Designing a minibinder against a Pelagicoccus PIN domain nuclease

How do you grip a surface that is both greasy and charged? Our target, a PIN domain nuclease from Pelagicoccus, offers a mostly helical site where hydrophobic side chains lie among arginines and acids. A binder has to cover the former without leaving the latter short of partners.

The target sequence, possibly one domain of a larger protein: MKVIVDTDVWSEALRRKKGKKSAYVDELIDLIQEGRIEMIGPIRMEVLSGIRESHIFDSFSERLAAFPDRSIPSEVYVLAARFFNLCRSKGIQGSNTDFIISACSVHWSTPILSKDKDYLLYQKHIPIEIIQPRMKKG

The starting design, a 78-residue minibinder: MLTREELKAEVLRVADETKEIFRRSRGDDDIDEIDEVLAFQFAANAIRARHPDDGTGLLEEVVRYLRRMLRRRRRRRR

Structure prediction before any mutation:
Amino acid sequence: MKVIVDTDVWSEALRRKKGKKSAYVDELIDLIQEGRIEMIGPIRMEVLSGIRESHIFDSFSERLAAFPDRSIPSEVYVLAARFFNLCRSKGIQGSNTDFIISACSVHWSTPILSKDKDYLLYQKHIPIEIIQPRMKKG
Amino acid sequence: MLTREELKAEVLRVADETKEIFRRSRGDDDIDEIDEVLAFQFAANAIRARHPDDGTGLLEEVVRYLRRMLRRRRRRRR
């Protein structure tokens, strides 16, 4: 089963140089090794747009090139807009990217790995699946 | 026609080349755990591009085997 890995997990993983422990980075590593990454253009753009230094930008772009973007059809963007409006009607503000990710997740039945607790608020009103890092056995 | 051992060697060779590119792009000699798995994913994709019809499944078996071996070795280091 594929997993959509959110921007914050990618950014934490790619900015690290050495050895610092993170359950989210460990989970991302396991998902990569299991061939379970579902990448989409909005996440790629959001990761890269946060980088001012061009050689760091190019470095991250090269690393993310390991994953082709899955095409997002118009009906998923329409669903994202419905989710945006529904959550806003409940007093919950989120970004366009959050709701595009959420709509992809629902449309493809693909869980989301994210550190952003706002997804727990969205989950009250839209049918997304949020997963946590697996505990290591051993 | 590549054998299992020839595929292993090609995936490892391309992964090593990719790791060298990553070292240069970071500006230091150390790559970390994420870079190793990304280089392997990139290498697997590059070798898949030579076999677009995916007829045998042998490459996927080789990639899974190599990932498992590398994962075990890395977990034994701190």
């Amino acid at each position: 089963m594929k997993v959509i890995v959110d921007t914050d997990v990618w950014s934490e993983a790619l900015r690290r140089k050495k050895g610092k422990k993170s359950a989210y980075v460990d989970e991302l590593i396991d998902l990569i090794q299991e061939g379970r990454i579902e990448m989409i253009g909005p996440i790629r753009m959001e990761v890269l747009s946060g980088i001012r230094e061009s050689h760091i930008f190019d470095s991250f772009s090269e690393r993310l090139a390991a994953f082709p973007d899955r095409s997002i059809p118009s009906e998923v963007y329409v669903l994202a807009a419905r989710f945006f409006n529904l959550c806003r009607s409940k007093g919950i503000q989120g970004s366009n990217t959050d709701f595009i990710i959420s709509a992809c997740s629902v449309h493809w039945s693909t869980p989301i790995l994210s550190k952003d607790k706002d997804y727990l608020l969205y989950q009250k009103h839209i049918p997304i699946e949020i997963i946590q890092p697996r505990m290591k056995k051993g | 026609m590549l054998t299992r051992e020839e595929l292993k060697a090609e995936v490892l060779r391309v992964a090593d080349e990719t790791k060298e590119i990553f070292r240069r792009s970071r500006g230091d000699d150390d790559i970390d755990e994420i870079d190793e798995v990304l280089a392997f994913q990139f290498a697997a994709n590059a070798i898949r591009a030579r076999h677009p019809d995916d007829g045998t499944g042998l490459l996927e078996e080789v990639v899974r085997y190599l990932r498992r071996m590398l994962r075990r070795r890395r977990r034994r280091r701190r």

Every structure and every change in binding here comes from computation, not from measurement.

At the outset, the binder's second helix lays Ile34, Val37, Leu38, Gln41 and Phe42 along the target's hydrophobic stretch. Its first helix approaches target Ser59 and Arg63, and its third reaches target Gln33. Each variant applies a few swaps to the best design so far, which we call the template.

1. Introduced into the starting design, F22R/E33W/D35Q produces a large predicted loss in binding. No reliable bound arrangement emerges. In the template, binder Phe22 lies against target Arg63, Asp35 forms a salt bridge with it, and Glu33 touches target Ile29. Removing an acid and adding a positive charge near Arg63 plausibly hurts, though the bulky tryptophan may contribute too.

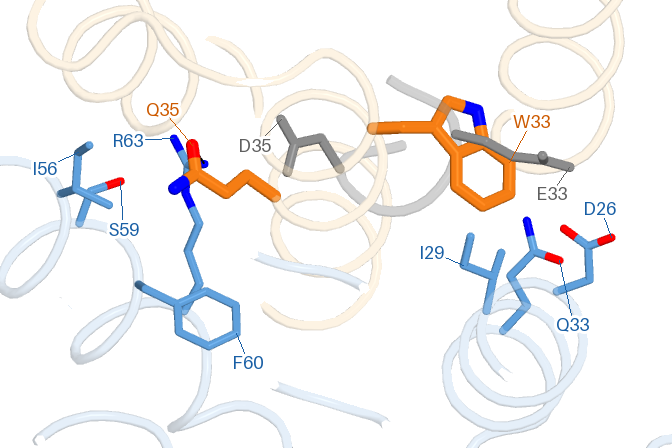
E33W and D35Q near target Ile29 and Arg63, with old side chains in gray, new ones in orange and target residues in blue. In every panel, a dashed line is a polar contact in that particular model; only those that persist from model to model count as bonds in the text.

2. For I34V/D35E, the computed verdict is roughly neutral. The binder, however, sits differently. Its Ile34 had nestled among target Ala13, Leu28 and Ile29, whereas the smaller valine meets target Arg16, and the acid at 35 switches its salt bridge from Arg63 to Arg16. Even conservative swaps can rearrange an interface. We keep the template.

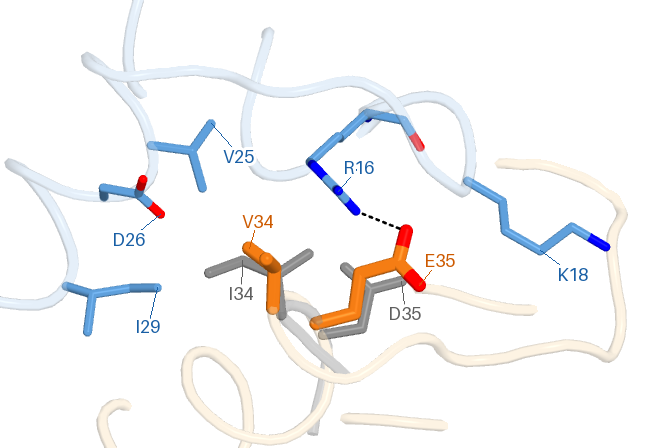
I34V and D35E near target Arg16 and Ile29, with the old binder laid onto the new pose.

3. With R26D/R67F/R75Y, the binder is predicted to associate more readily than the template. Binder Arg26 had hydrogen-bonded to the backbone of target Leu14, but sat near the equally positive Arg63. Aspartate instead pairs with target Arg16 and Arg63 and hydrogen-bonds to Ser59. On the third helix, Phe67 keeps contact with target Gln33 without arginine's hydrogen bond, and Tyr75 reaches target Gly138. Relief of repulsion is an appealing explanation, although no swap is tested alone. This becomes the template.

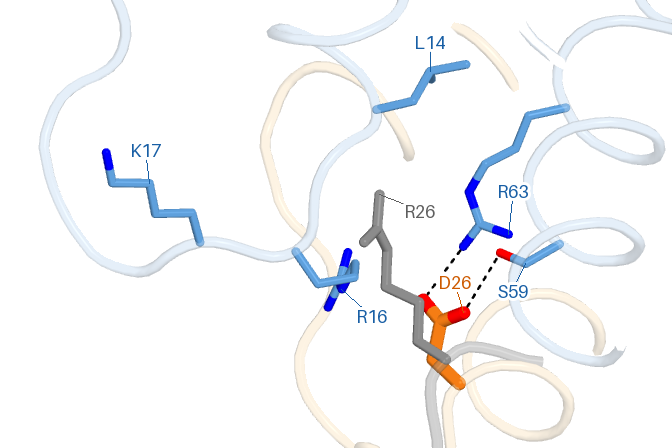
R26D beside target Leu14, Arg16, Ser59 and Arg63.

4. Next is D28E/D32Y/N45Y, which is expected to bind far more weakly. The model cannot place it with any certainty. The binder's loop residues Asp28 and Asp32 had made little contact, with Asp32 just grazing target Ala13 and Arg16, while Asn45 had hydrogen-bonded to the backbone of target Ala66. Losing that bond, or an acid near Arg16, could each be costly.

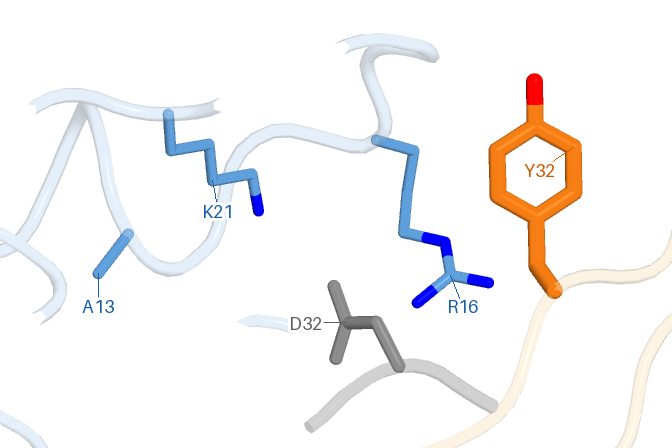
D32Y near target Ala13, Arg16 and Lys21, with the variant laid onto the template's pose.

5. Put F22E/R74H into the template, and the target is predicted to find it a much looser partner. Binder Phe22 had rested against target Glu62 and Arg63, and Arg74 had paired with target Asp26 while touching Ile29. Neither replacement holds a contact. The binder shifts, and its own Asp26 loses the bridge to Arg63. The ring and the arginine may both have helped hold it in place.

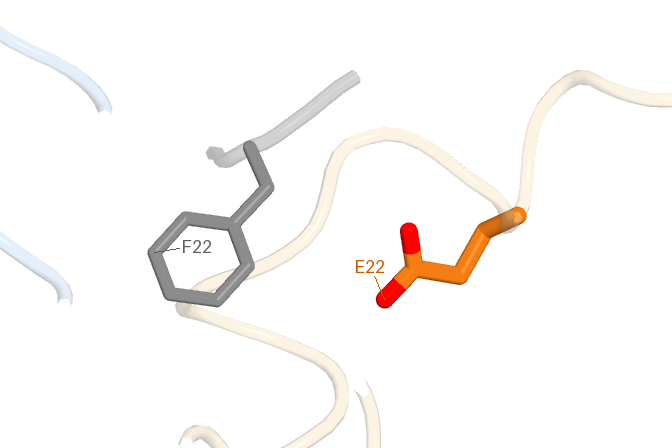
F22E with the old binder laid onto the new pose, where no target residue is close enough to be drawn.

6. V37I/F42L produces essentially no change in predicted binding. Isoleucine at binder position 37 meets target Ile32 and Gln33, just as valine did. Leucine at 42 gives up phenylalanine's reach to target Glu62 and Arg63 but still covers Ala65 and Ala66. Both positions seem to allow some variety in hydrophobic shape. The template stays.

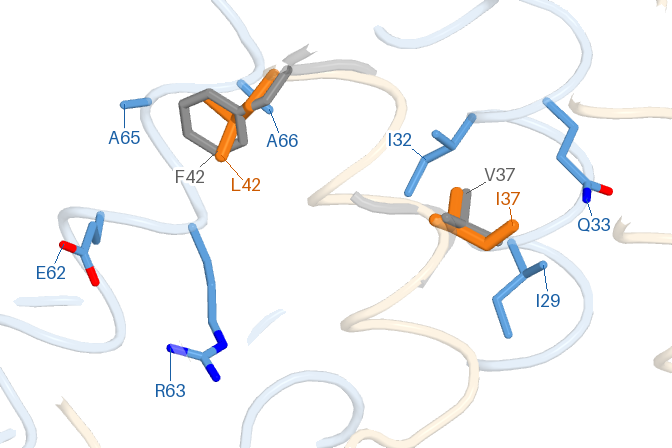
V37I and F42L against target Ile32, Gln33, Ala65 and Ala66.

7. For E33D/L38I, the computed verdict is stabilizing. Binder Glu33 had lain near the negative target Asp26, and the shorter aspartate withdraws from it, now only brushing Ile29. Ile38 keeps leucine's partners, target Arg63 and Phe67. Elsewhere, binder Val37 regains a contact with target Ile29, while Tyr75 leaves Gly138. Less repulsion, a snugger fit or both could account for the gain. We carry both swaps forward.

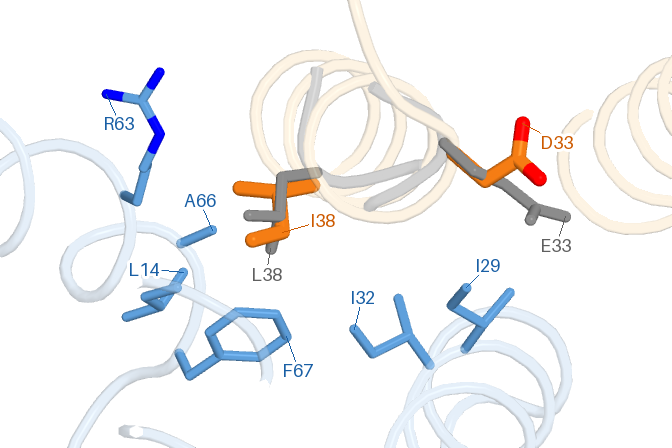
E33D and L38I near target Ile29, Arg63 and Phe67.

8. The D35K/F67Y variant is modelled as associating far less readily. Binder Asp35 had formed a salt bridge with target Arg63, and lysine now presses a positive charge against that same arginine. Tyrosine at binder position 67 touches target Gln33 much as phenylalanine did. The charge reversal is therefore the likelier cause, and it echoes variant 1, which also removed this acid.

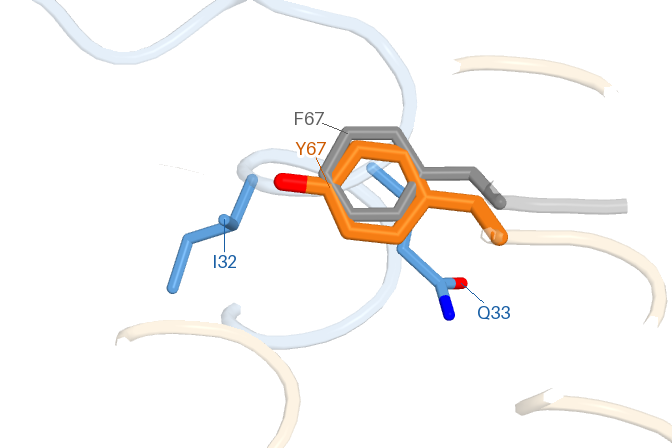
F67Y beside target Ile32 and Gln33.

9. Now take D28N/N45W, which is predicted to bind more weakly. In this template, binder Asp28 pairs with target Lys18, whereas neutral asparagine only skims Arg16. Tryptophan at 45 forfeits the hydrogen bond to the backbone of target Ala66 and finds nothing in its place. A new backbone hydrogen bond between binder Phe67 and target Gln33 apparently cannot make up the difference.

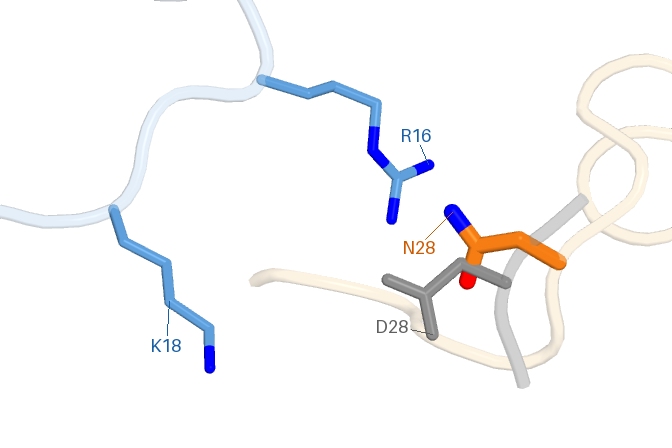
D28N near target Arg16 and Lys18.

10. Give the binder F22Y/D28Y, and the target is expected to find it a tighter partner. Binder Tyr22 extends the ring's contact from target Arg63 to Glu62 and makes a backbone hydrogen bond with Arg63, to which binder Ser25 now bonds as well. Tyr28 trades the Lys18 salt bridge for contact with target Arg16. Aromatic rings sit well against arginine, which may explain the gain. It also suggests that the lost Lys18 bridge was not the main trouble in variant 9. This is our new template.

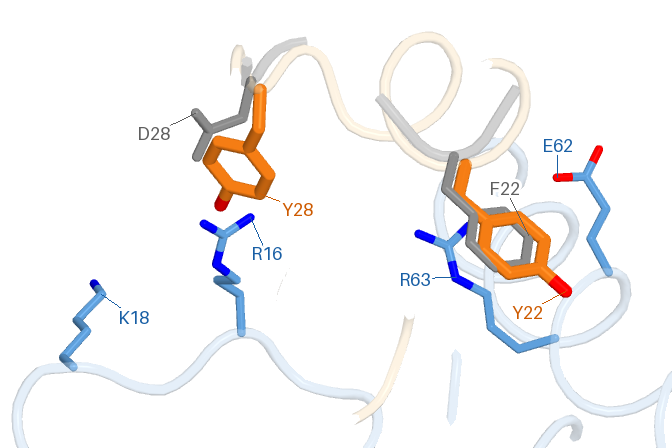
F22Y and D28Y with target Arg16, Lys18, Glu62 and Arg63.

11. Introducing V37A/L59A produces a large loss in computed binding. Binder Val37 had spanned target Ile29, Ile32 and Gln33, while alanine reaches only Ile32. Binder Tyr22 also loses its hold on target Glu62 and Arg63, although a few contacts form elsewhere. Position 59 makes no lasting contact with the target, so any effect there is probably indirect, perhaps through the binder's own packing.

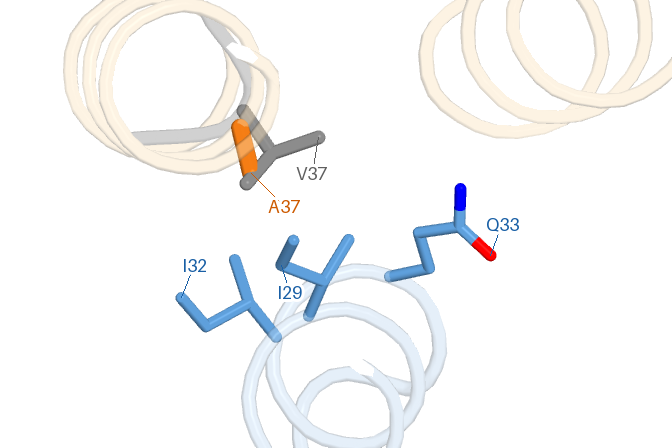
V37A facing target Ile29, Ile32 and Gln33.

12. For D26L/V37A, the predicted verdict is about neutral. Binder Ala37 again reaches only target Ile32. Leu26 gives up aspartate's bonds to target Ser59 and Arg63 but lies against Arg63, while binder Leu70 and Tyr75 pick up target Gln33 and Asp30. So an acid at 26 is dispensable here, and V37A need not be damaging. Either L59A drove the previous loss or Leu26 compensates in this variant. We keep the template.

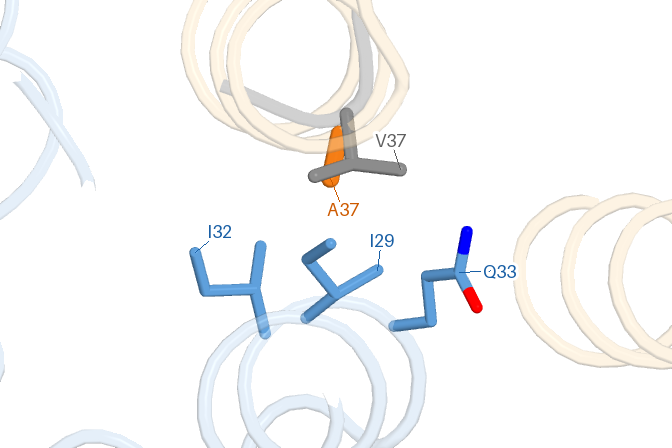
V37A, in this variant, beside target Ile29, Ile32 and Gln33.

13. The Y65E/R71K variant is modelled as associating about as readily as the template. Binder position 65 stays clear of the interface. Arg71 had paired with target Asp30, whereas lysine drops that bridge and lies near the positive target Lys136. Those contacts would suggest a loss, so they do not explain the result. Neither swap is kept.

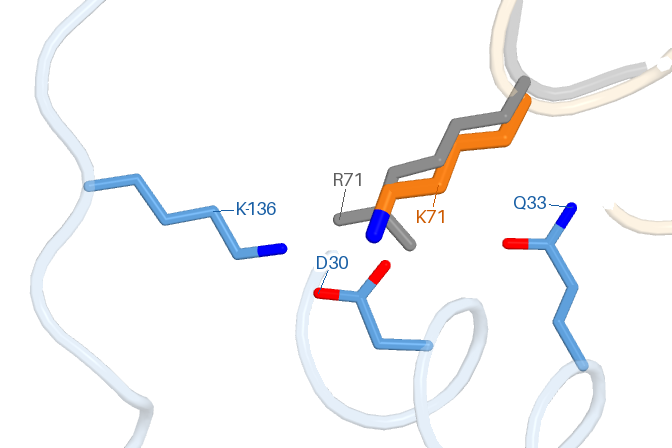
R71K near target Asp30, Gln33 and Lys136.

14. We come to Q41S/R74Y, expected to bind much more weakly. Binder Gln41 had lain across target Ala66 and Phe67, which the short serine scarcely reaches. Arg74 had bridged to target Asp30 and hydrogen-bonded to Gln33, while tyrosine turns to target Asp26 and Ile29. Binder Tyr22 also loses its backbone bond to Arg63. Either swap could be responsible, though both variants that replace Arg74 fare badly.

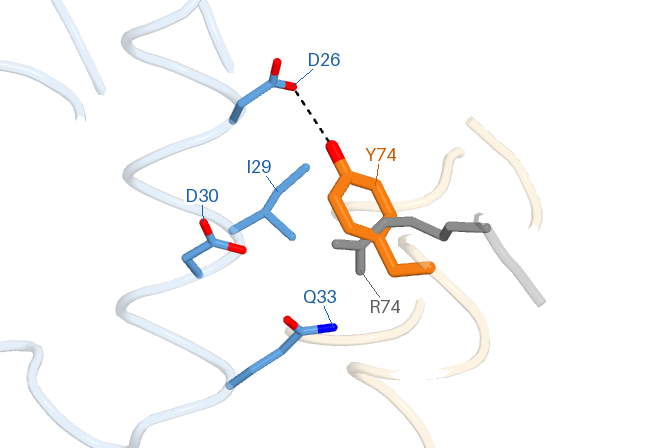
R74Y among target Asp26, Ile29, Asp30 and Gln33.

15. With I34K/F67L, the target is predicted to find the binder a far looser partner. No trustworthy complex emerges. Binder Ile34 had occupied the hydrophobic patch of target Ala13, Leu28 and Ile29, where a lysine would presumably bury an unpaired charge. Removing the binder's Phe67 ring from target Gln33 may add to the cost.

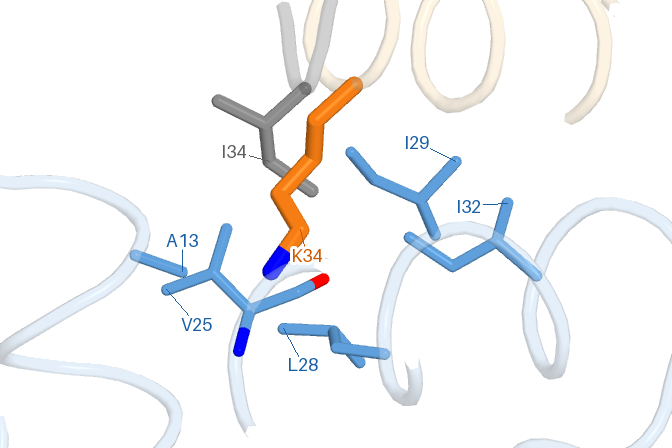
I34K near target Ala13, Leu28 and Ile29, with the variant laid onto the template's pose.

16. I34P/V37I produces a large predicted loss in binding. Again, the binder has no dependable placement. V37I was tolerated in variant 6, albeit in an earlier template, so suspicion falls on the proline. It offers less side chain to target Ala13, Leu28 and Ile29, and it may distort the helix that carries much of the interface.

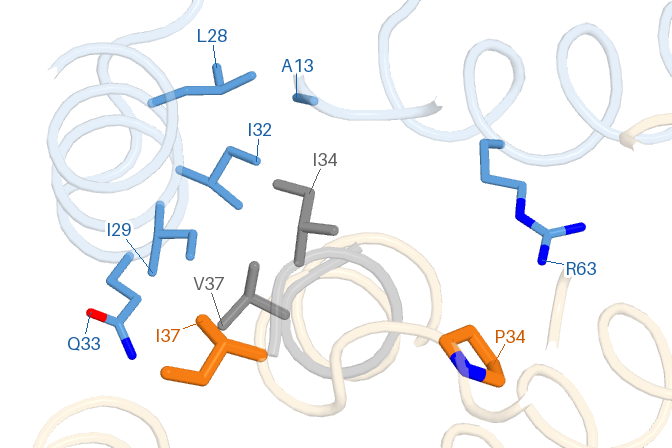
I34P and V37I near target Ala13, Leu28, Ile29 and Ile32, with the variant laid onto the template's pose.

17. For S25E/R71K, the computed verdict is close to neutral. Binder Ser25 had hydrogen-bonded to target Arg63. Glutamate makes that a salt bridge, but it also approaches the negative target Glu62, and binder Tyr22 loses its backbone bond. These effects may cancel. Lys71 again forgoes the bridge to target Asp30, with no evident cost. The template stands.

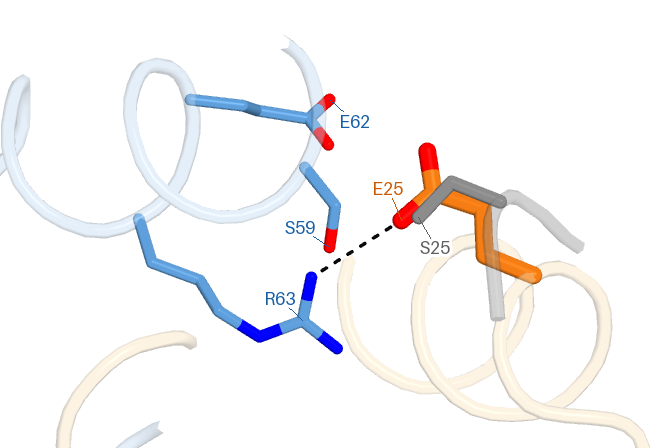
S25E beside target Ser59, Glu62 and Arg63.

The best design overall is variant 10, carrying F22Y/R26D/D28Y/E33D/L38I/R67F/R75Y. It is predicted to bind far better than the starting design, and its interface is modelled with confidence.

Its sequence: MLTREELKAEVLRVADETKEIYRRSDGYDDIDDIDEVIAFQFAANAIRARHPDDGTGLLEEVVRYLFRMLRRRRYRRR

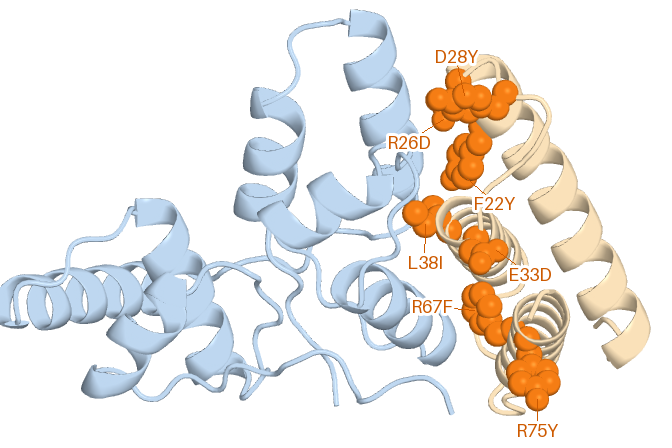
The whole final complex, with the target in pale blue, the binder in pale orange and the side chains that differ from the start as orange spheres.

So what does this target want? Since the swaps came in groups, the lessons for single positions are inferences. The predictions favor a second helix with isoleucine at 34 against target Ala13, Leu28 and Ile29, and hydrophobic side chains at 37, 38 and 42, where there is some latitude. They also favor keeping Gln41 over target Ala66 and Phe67, and Asn45 bonded to the Ala66 backbone.

Around target Arg16 and Arg63, the predictions favor acids and aromatic rings. Binder Asp35 and Asp26 pair with Arg63, though leucine can serve at 26, and binder Asp30 and Asp32 pair with Arg16. Tyrosines at 22 and 28 lie against the two arginines. On the opposite side, the preferred arrangement has a short acid at binder position 33, phenylalanine at 67 against target Gln33, and Arg74 paired with target Asp30, while Arg71 appears less important.

The things to avoid, by these predictions, are positive charge facing target Arg63, a charged side chain in place of the ring at 22, lysine or proline at 34, and bulky aromatics at 45.